# Designing a nanobody against a bacterial methyltransferase

The target, a bacterial methyltransferase: MINKEKYTENYIIEPLVLQKFIRESEGVRNDICPSVGKEIGNFLYFLICLTKSKRILEIGTSIGYSTIWLAIGAKENEGSVHTIEASKRLKTEAENNINSAGLKEYVSFYEGLGEEVLDTLSCNYDFIFIDSATKSYDVLYEKSLSLLRTGGLLVFEDVLFACTGKRKAQREVMGAFNEKIINDKRVINSLLNIEDGIMLCMKT

The starting nanobody, numbered sequentially along its chain: QVQLVESGGGLVQPGRSLRLSCAASGYTFRSNQAAWYRQAPGKQRELVASIFGRTYALYADSVKGRFTISRDNGKNTVYLQMNSLKPEDTAVYYCNVGTKSYWGQGTQVTVSS

Every structure and binding effect here is computed rather than measured.

## Design 1

Problem: With Y56W in CDR2, would you predict a stronger or weaker binder?

Solution: Far weaker. The binder's Tyr56 rests against target Val17, Ile72 and Leu103 and hydrogen-bonds to the Ala101 backbone. Tryptophan keeps all this and adds target Pro15, so the contacts do not explain the loss. The starting nanobody remains the reference, the best design so far.

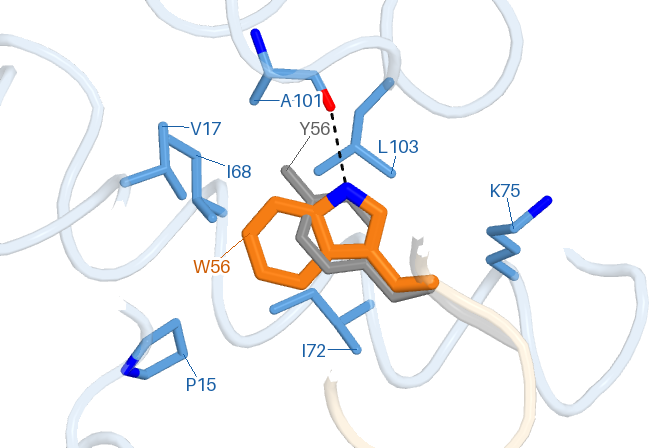
Y56W beside target Val17, Ile72, Ala101 and Leu103, with the old side chain gray, the new one orange and target residues blue. Throughout, dashed lines are the polar contacts of just the one model drawn; only those that persist from model to model count as bonds in the text.

## Design 2

Problem: Is any binding penalty predicted from F29I/T99N, in CDR1 and CDR3?

Solution: None; it is a bonus. Neither residue at binder position 29 holds a steady target contact, nor does Thr99. Asn99, however, hydrogen-bonds to the backbone of target Asn10 and Ile12 and lies against Ile13. Its amide plausibly suits this loop's exposed backbone, though neither swap is tested alone. Both enter the reference.

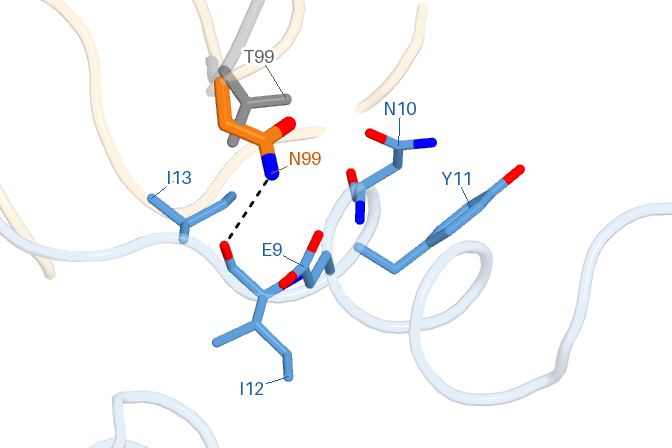
T99N beside target Asn10, Ile12 and Ile13.

## Design 3

Problem: Is modelled binding better after L58Y in CDR2, or not?

Solution: Better, yes. In the reference, Leu58 contacts only target Val17, whereas tyrosine also reaches Lys20, Phe21 and Ala101. The broader ring probably covers more of this helical surface. L58Y is carried forward in the new reference.

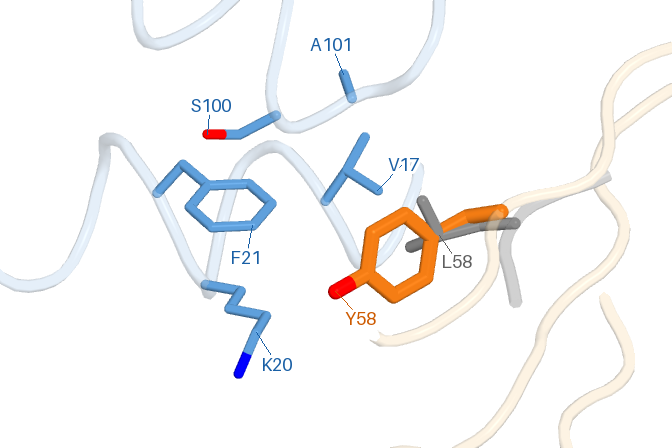
L58Y among target Val17, Lys20, Phe21 and Ala101.

## Design 4

Problem: What is the expected affinity change for N32F in CDR1?

Solution: None to speak of. The binder's Asn32 leans on target Ile13, while phenylalanine meets target Tyr45 instead. Trading one contact for another seems to cancel out, and the reference stands.

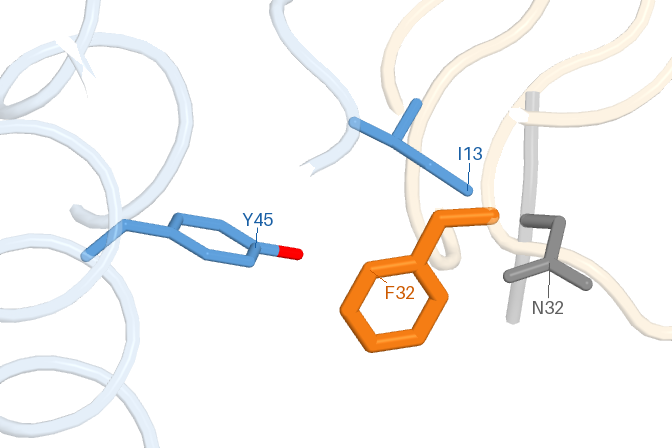
N32F with target Ile13 and Tyr45.

## Design 5

Problem: In which direction does N32T shift predicted affinity?

Solution: Neither; it is likely unchanged. Threonine only grazes target Ile13, loosening the contact that asparagine makes. Together with N32F, this suggests that binder position 32 contributes little. The reference keeps Asn32.

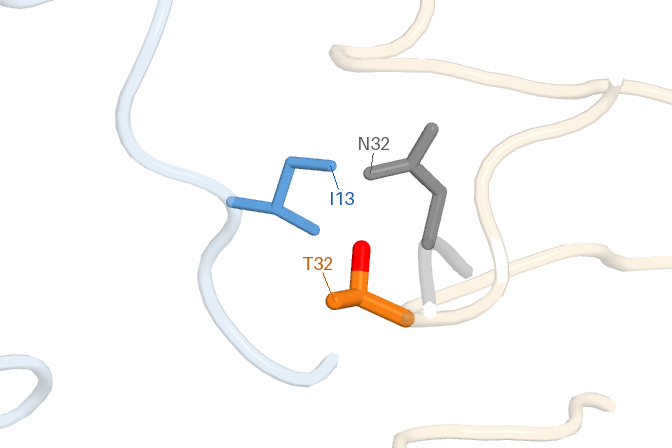
N32T next to target Ile13.

## Design 6

Problem: Could G98V in CDR3 boost binding?

Solution: No, predicted binding stays level. The binder's Gly98 brushes target Ile13, and valine finds no lasting partner. Added hydrophobic bulk presumably earns nothing unless it meets the target. The swap is dropped.

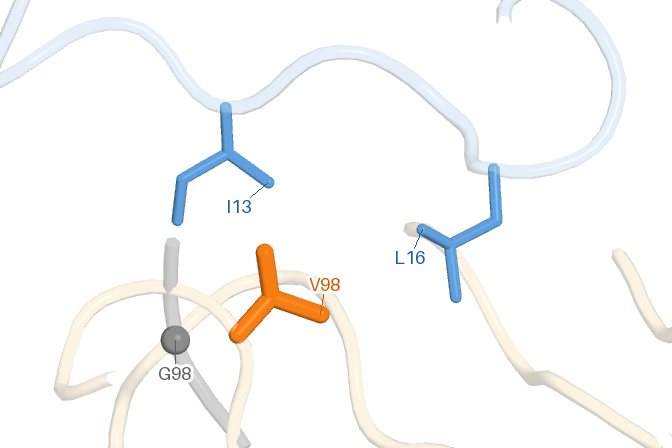
G98V with target Ile13 and Leu16.

## Design 7

Problem: If Q33Y is made in CDR1, would you expect a stronger or weaker binder?

Solution: Much weaker, by prediction. The binder's Gln33 fits against target Ile13, Pro15 and Leu16 and hydrogen-bonds to the backbone of Glu14 and Leu16. Tyrosine loses both bonds and the Pro15 contact. An amide offers a separate donor and acceptor, an arrangement the ring probably cannot imitate. Gln33 stays.

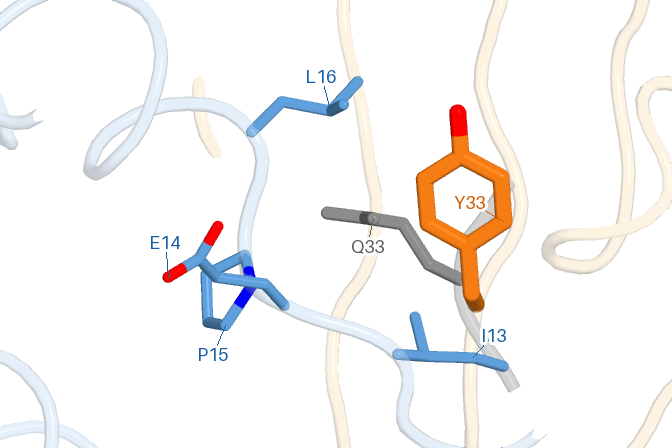
Q33Y along target Ile13, Glu14, Pro15 and Leu16.

## Design 8

Problem: Does Q33S/K100P, in CDR1 and CDR3, carry a computed binding penalty?

Solution: Yes, a penalty. The binder's Ser33 loses glutamine's hydrogen bonds and scarcely reaches target Ile13. At binder position 100, lysine skims target Gln19, while proline settles against target Asn10. Serine is probably too short to reach the target backbone, which fits the result for Q33Y, although proline may share the blame. Neither swap is kept.

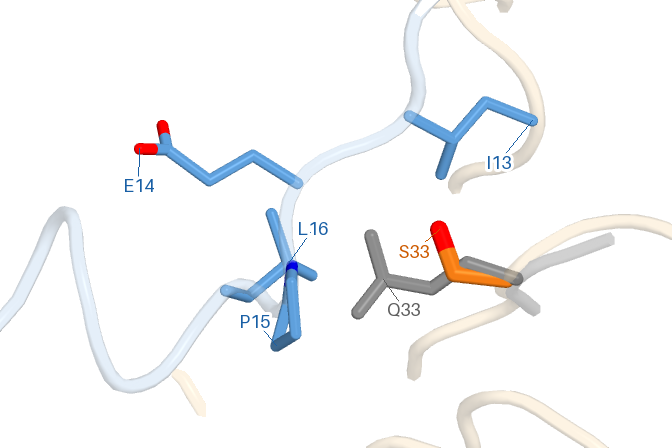
Q33S beside target Ile13 through Leu16.

## Design 9

Problem: Is predicted binding better after F52V/Y58R in CDR2, or not?

Solution: It is far worse. The binder's Phe52 nestles among target Ile13, Pro15, Tyr45, Trp69 and Ile72, and its Tyr58 covers target Val17, Lys20, Phe21 and Ala101. The variant cannot be placed reliably, so its contacts are unknown. A small valine and a charged arginine may be poor substitutes for rings on these largely nonpolar patches, but their effects cannot be separated. The reference holds.

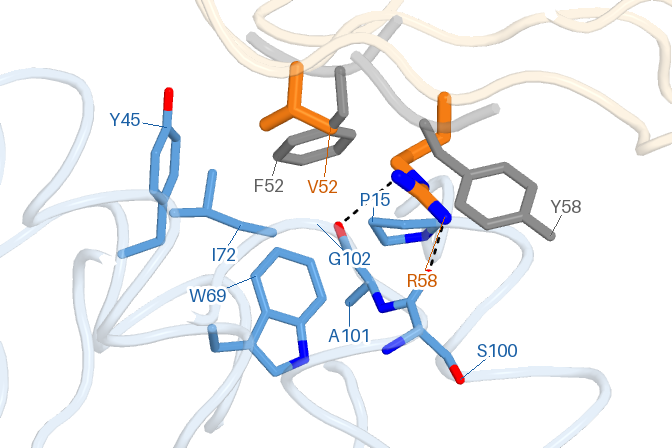
F52V/Y58R with target Pro15, Tyr45, Trp69, Ile72 and Ala101.

## Design 10

Problem: What affinity change should we expect from G53I in CDR2?

Solution: Essentially none. The binder's Gly53 has glancing contact with target Tyr45 and Glu76, and isoleucine only with Tyr45. Its neighbours Arg54 and Thr55 lose some contacts with target Lys75 and Glu76, which suggests some slack at this edge. The reference keeps glycine.

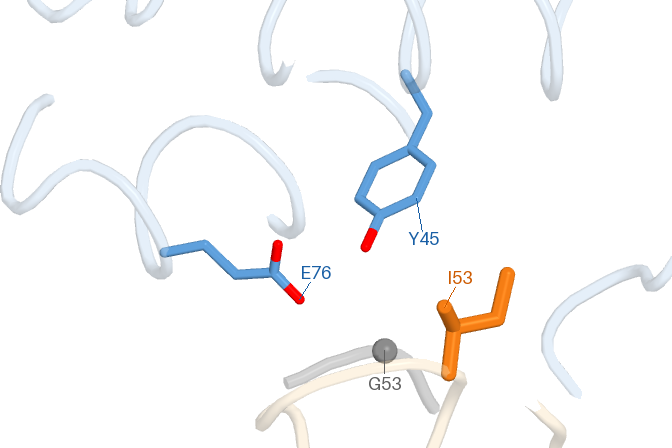
G53I near target Tyr45 and Glu76.

## Design 11

Problem: Which way would you predict F52L/Y56R, both in CDR2, to move affinity?

Solution: Downward; it likely drops steeply. The swaps remove two binder rings that share target Ile72, and no trustworthy pose emerges to show new contacts. Leucine may underfill the space phenylalanine occupies, and arginine may bring charge against target Val17 and Leu103. Either could be responsible, and both are discarded.

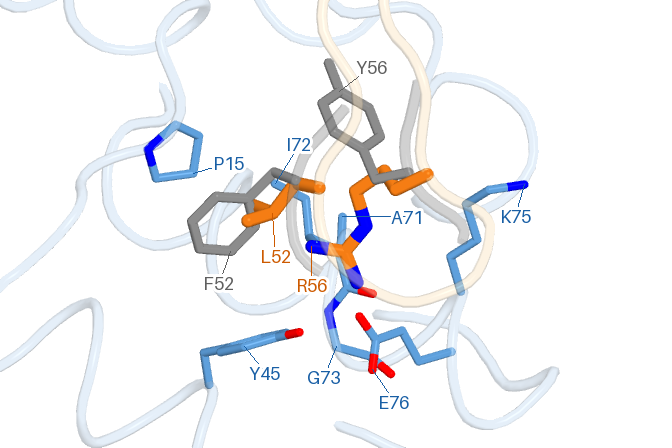
F52L/Y56R laid onto the reference pose, with target Pro15, Tyr45, Ile72, Lys75 and Glu76.

## Design 12

Problem: Could T55D in CDR2 strengthen binding?

Solution: No, it is expected to stay level. The binder's Thr55 rests on target Lys75 and Glu76. Aspartate forms a salt bridge with Lys75 but sits near the negative Glu76, which also loses its salt bridge to binder Arg54. The gain and the costs appear to balance, and Thr55 remains.

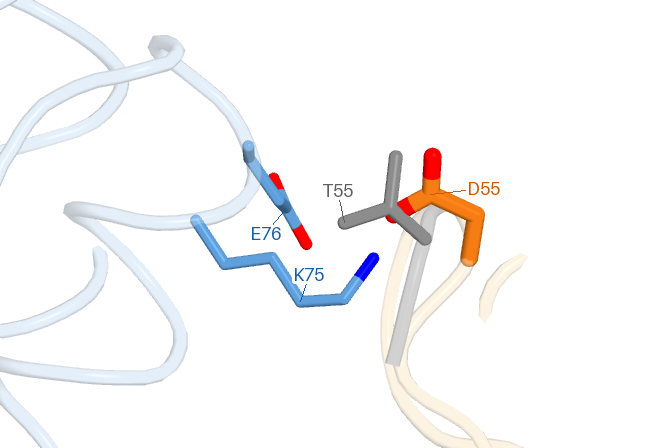
T55D beside target Lys75 and Glu76.

## Design 13

Problem: With K100L in CDR3, would you call the modelled binder stronger or weaker?

Solution: Neither; it is comparable to the reference. The binder's Lys100 only just reaches target Gln19, and leucine makes no persistent contact, so there is apparently little to gain or lose. The swap is not adopted.

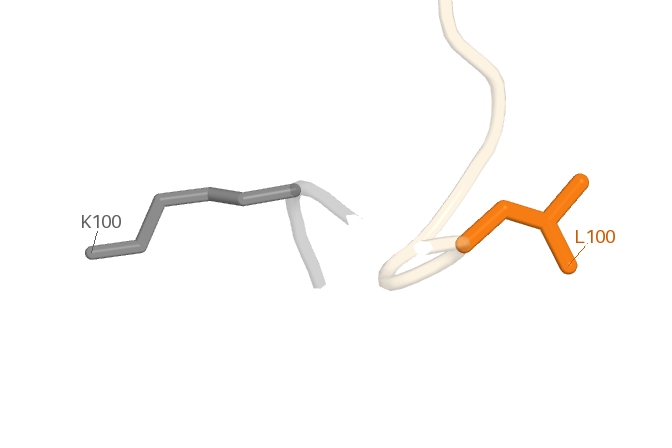
K100L with the old binder laid onto the new pose and no target residue close enough to draw.

## Design 14

Problem: Is there any predicted binding penalty from R54A/Y56A in CDR2?

Solution: Yes, a large one. The binder's Arg54 holds target Glu76 through a salt bridge, packing and hydrogen bonds, and alanine keeps only the bond made by its own backbone. Binder Ala56 retains target Ile72 but loses tyrosine's contacts with Val17, Leu103 and Ala101. Since T55D loses the same salt bridge without net harm, the missing ring may matter more, though this pair cannot prove it. The reference is unchanged.

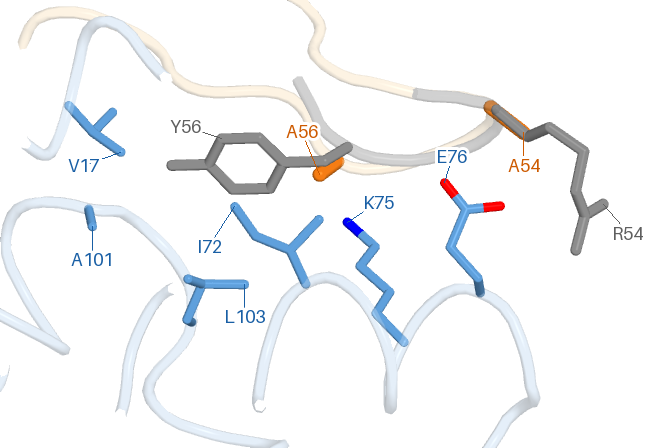
R54A/Y56A with target Val17, Ile72, Glu76, Ala101 and Leu103.

## Design 15

Problem: Is computed binding better after Y56L/N99H, in CDR2 and CDR3?

Solution: No, much worse. The binder's Leu56 still meets target Ile72 and Leu103 but gives up Val17 and the bond to Ala101. Its His99 stays against target Ile13 without asparagine's bond to Asn10. Each swap thus removes a hydrogen bond to the target backbone, and the remaining packing apparently cannot compensate. Neither is carried forward.

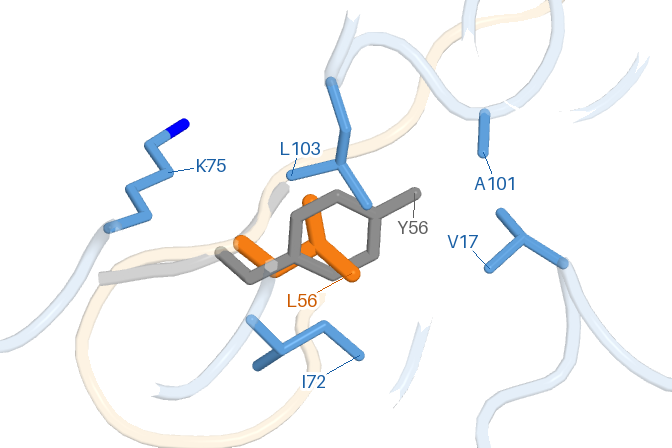
Y56L among target Val17, Ile72, Ala101 and Leu103.

## Design 16

Problem: What is the expected affinity change for S50G/Y56D in CDR2?

Solution: A large decrease. The binder's Ser50 has only marginal contact with target Leu16, whereas its Tyr56 lies against three hydrophobic side chains. The variant has no dependable pose. A short, charged aspartate probably suits that patch poorly, though glycine could also loosen the binder's backbone. The reference stays.

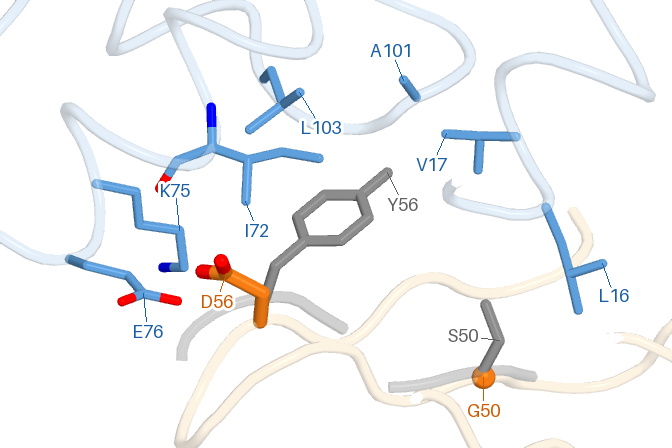
S50G/Y56D laid onto the reference pose, with target Leu16, Val17, Ile72 and Leu103.

## What the target wants

The best design, F29I/L58Y/T99N, has a confidently modelled interface and is predicted to bind far better than the start.

Its sequence: QVQLVESGGGLVQPGRSLRLSCAASGYTIRSNQAAWYRQAPGKQRELVASIFGRTYAYYADSVKGRFTISRDNGKNTVYLQMNSLKPEDTAVYYCNVGNKSYWGQGTQVTVSS

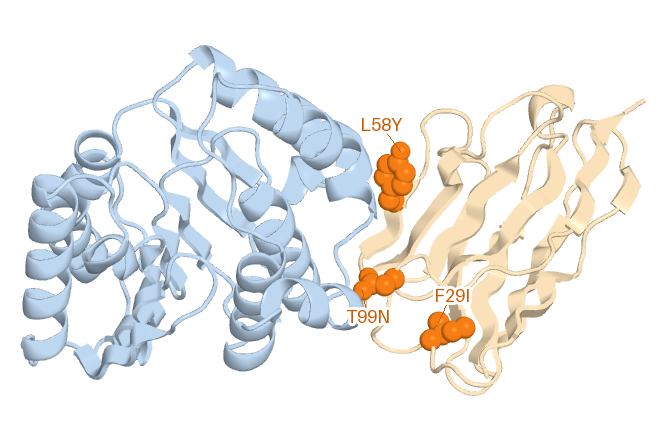
The final complex, with the target pale blue, the binder pale orange and the F29I/L58Y/T99N side chains as orange spheres.

The predictions favor three aromatic side chains in the binder's CDR2: Phe52 against target Pro15, Tyr45 and Trp69; Tyr56 against target Val17, Ile72 and Leu103, bonded to the Ala101 backbone; and Tyr58 reaching target Lys20 and Phe21. They also favor amides that bond to the target backbone, at binder Gln33 and probably Asn99. Around these, framework Tyr37 and Leu47 cover target Leu16, and binder Arg54 pairs with target Glu76.

The predictions argue against replacing binder Gln33 or Tyr56, even with a larger ring, and both paired swaps that shrink Phe52 fare badly. The single swaps tried at binder positions 32, 53, 55, 98 and 100 are tolerated but bring no predicted gain.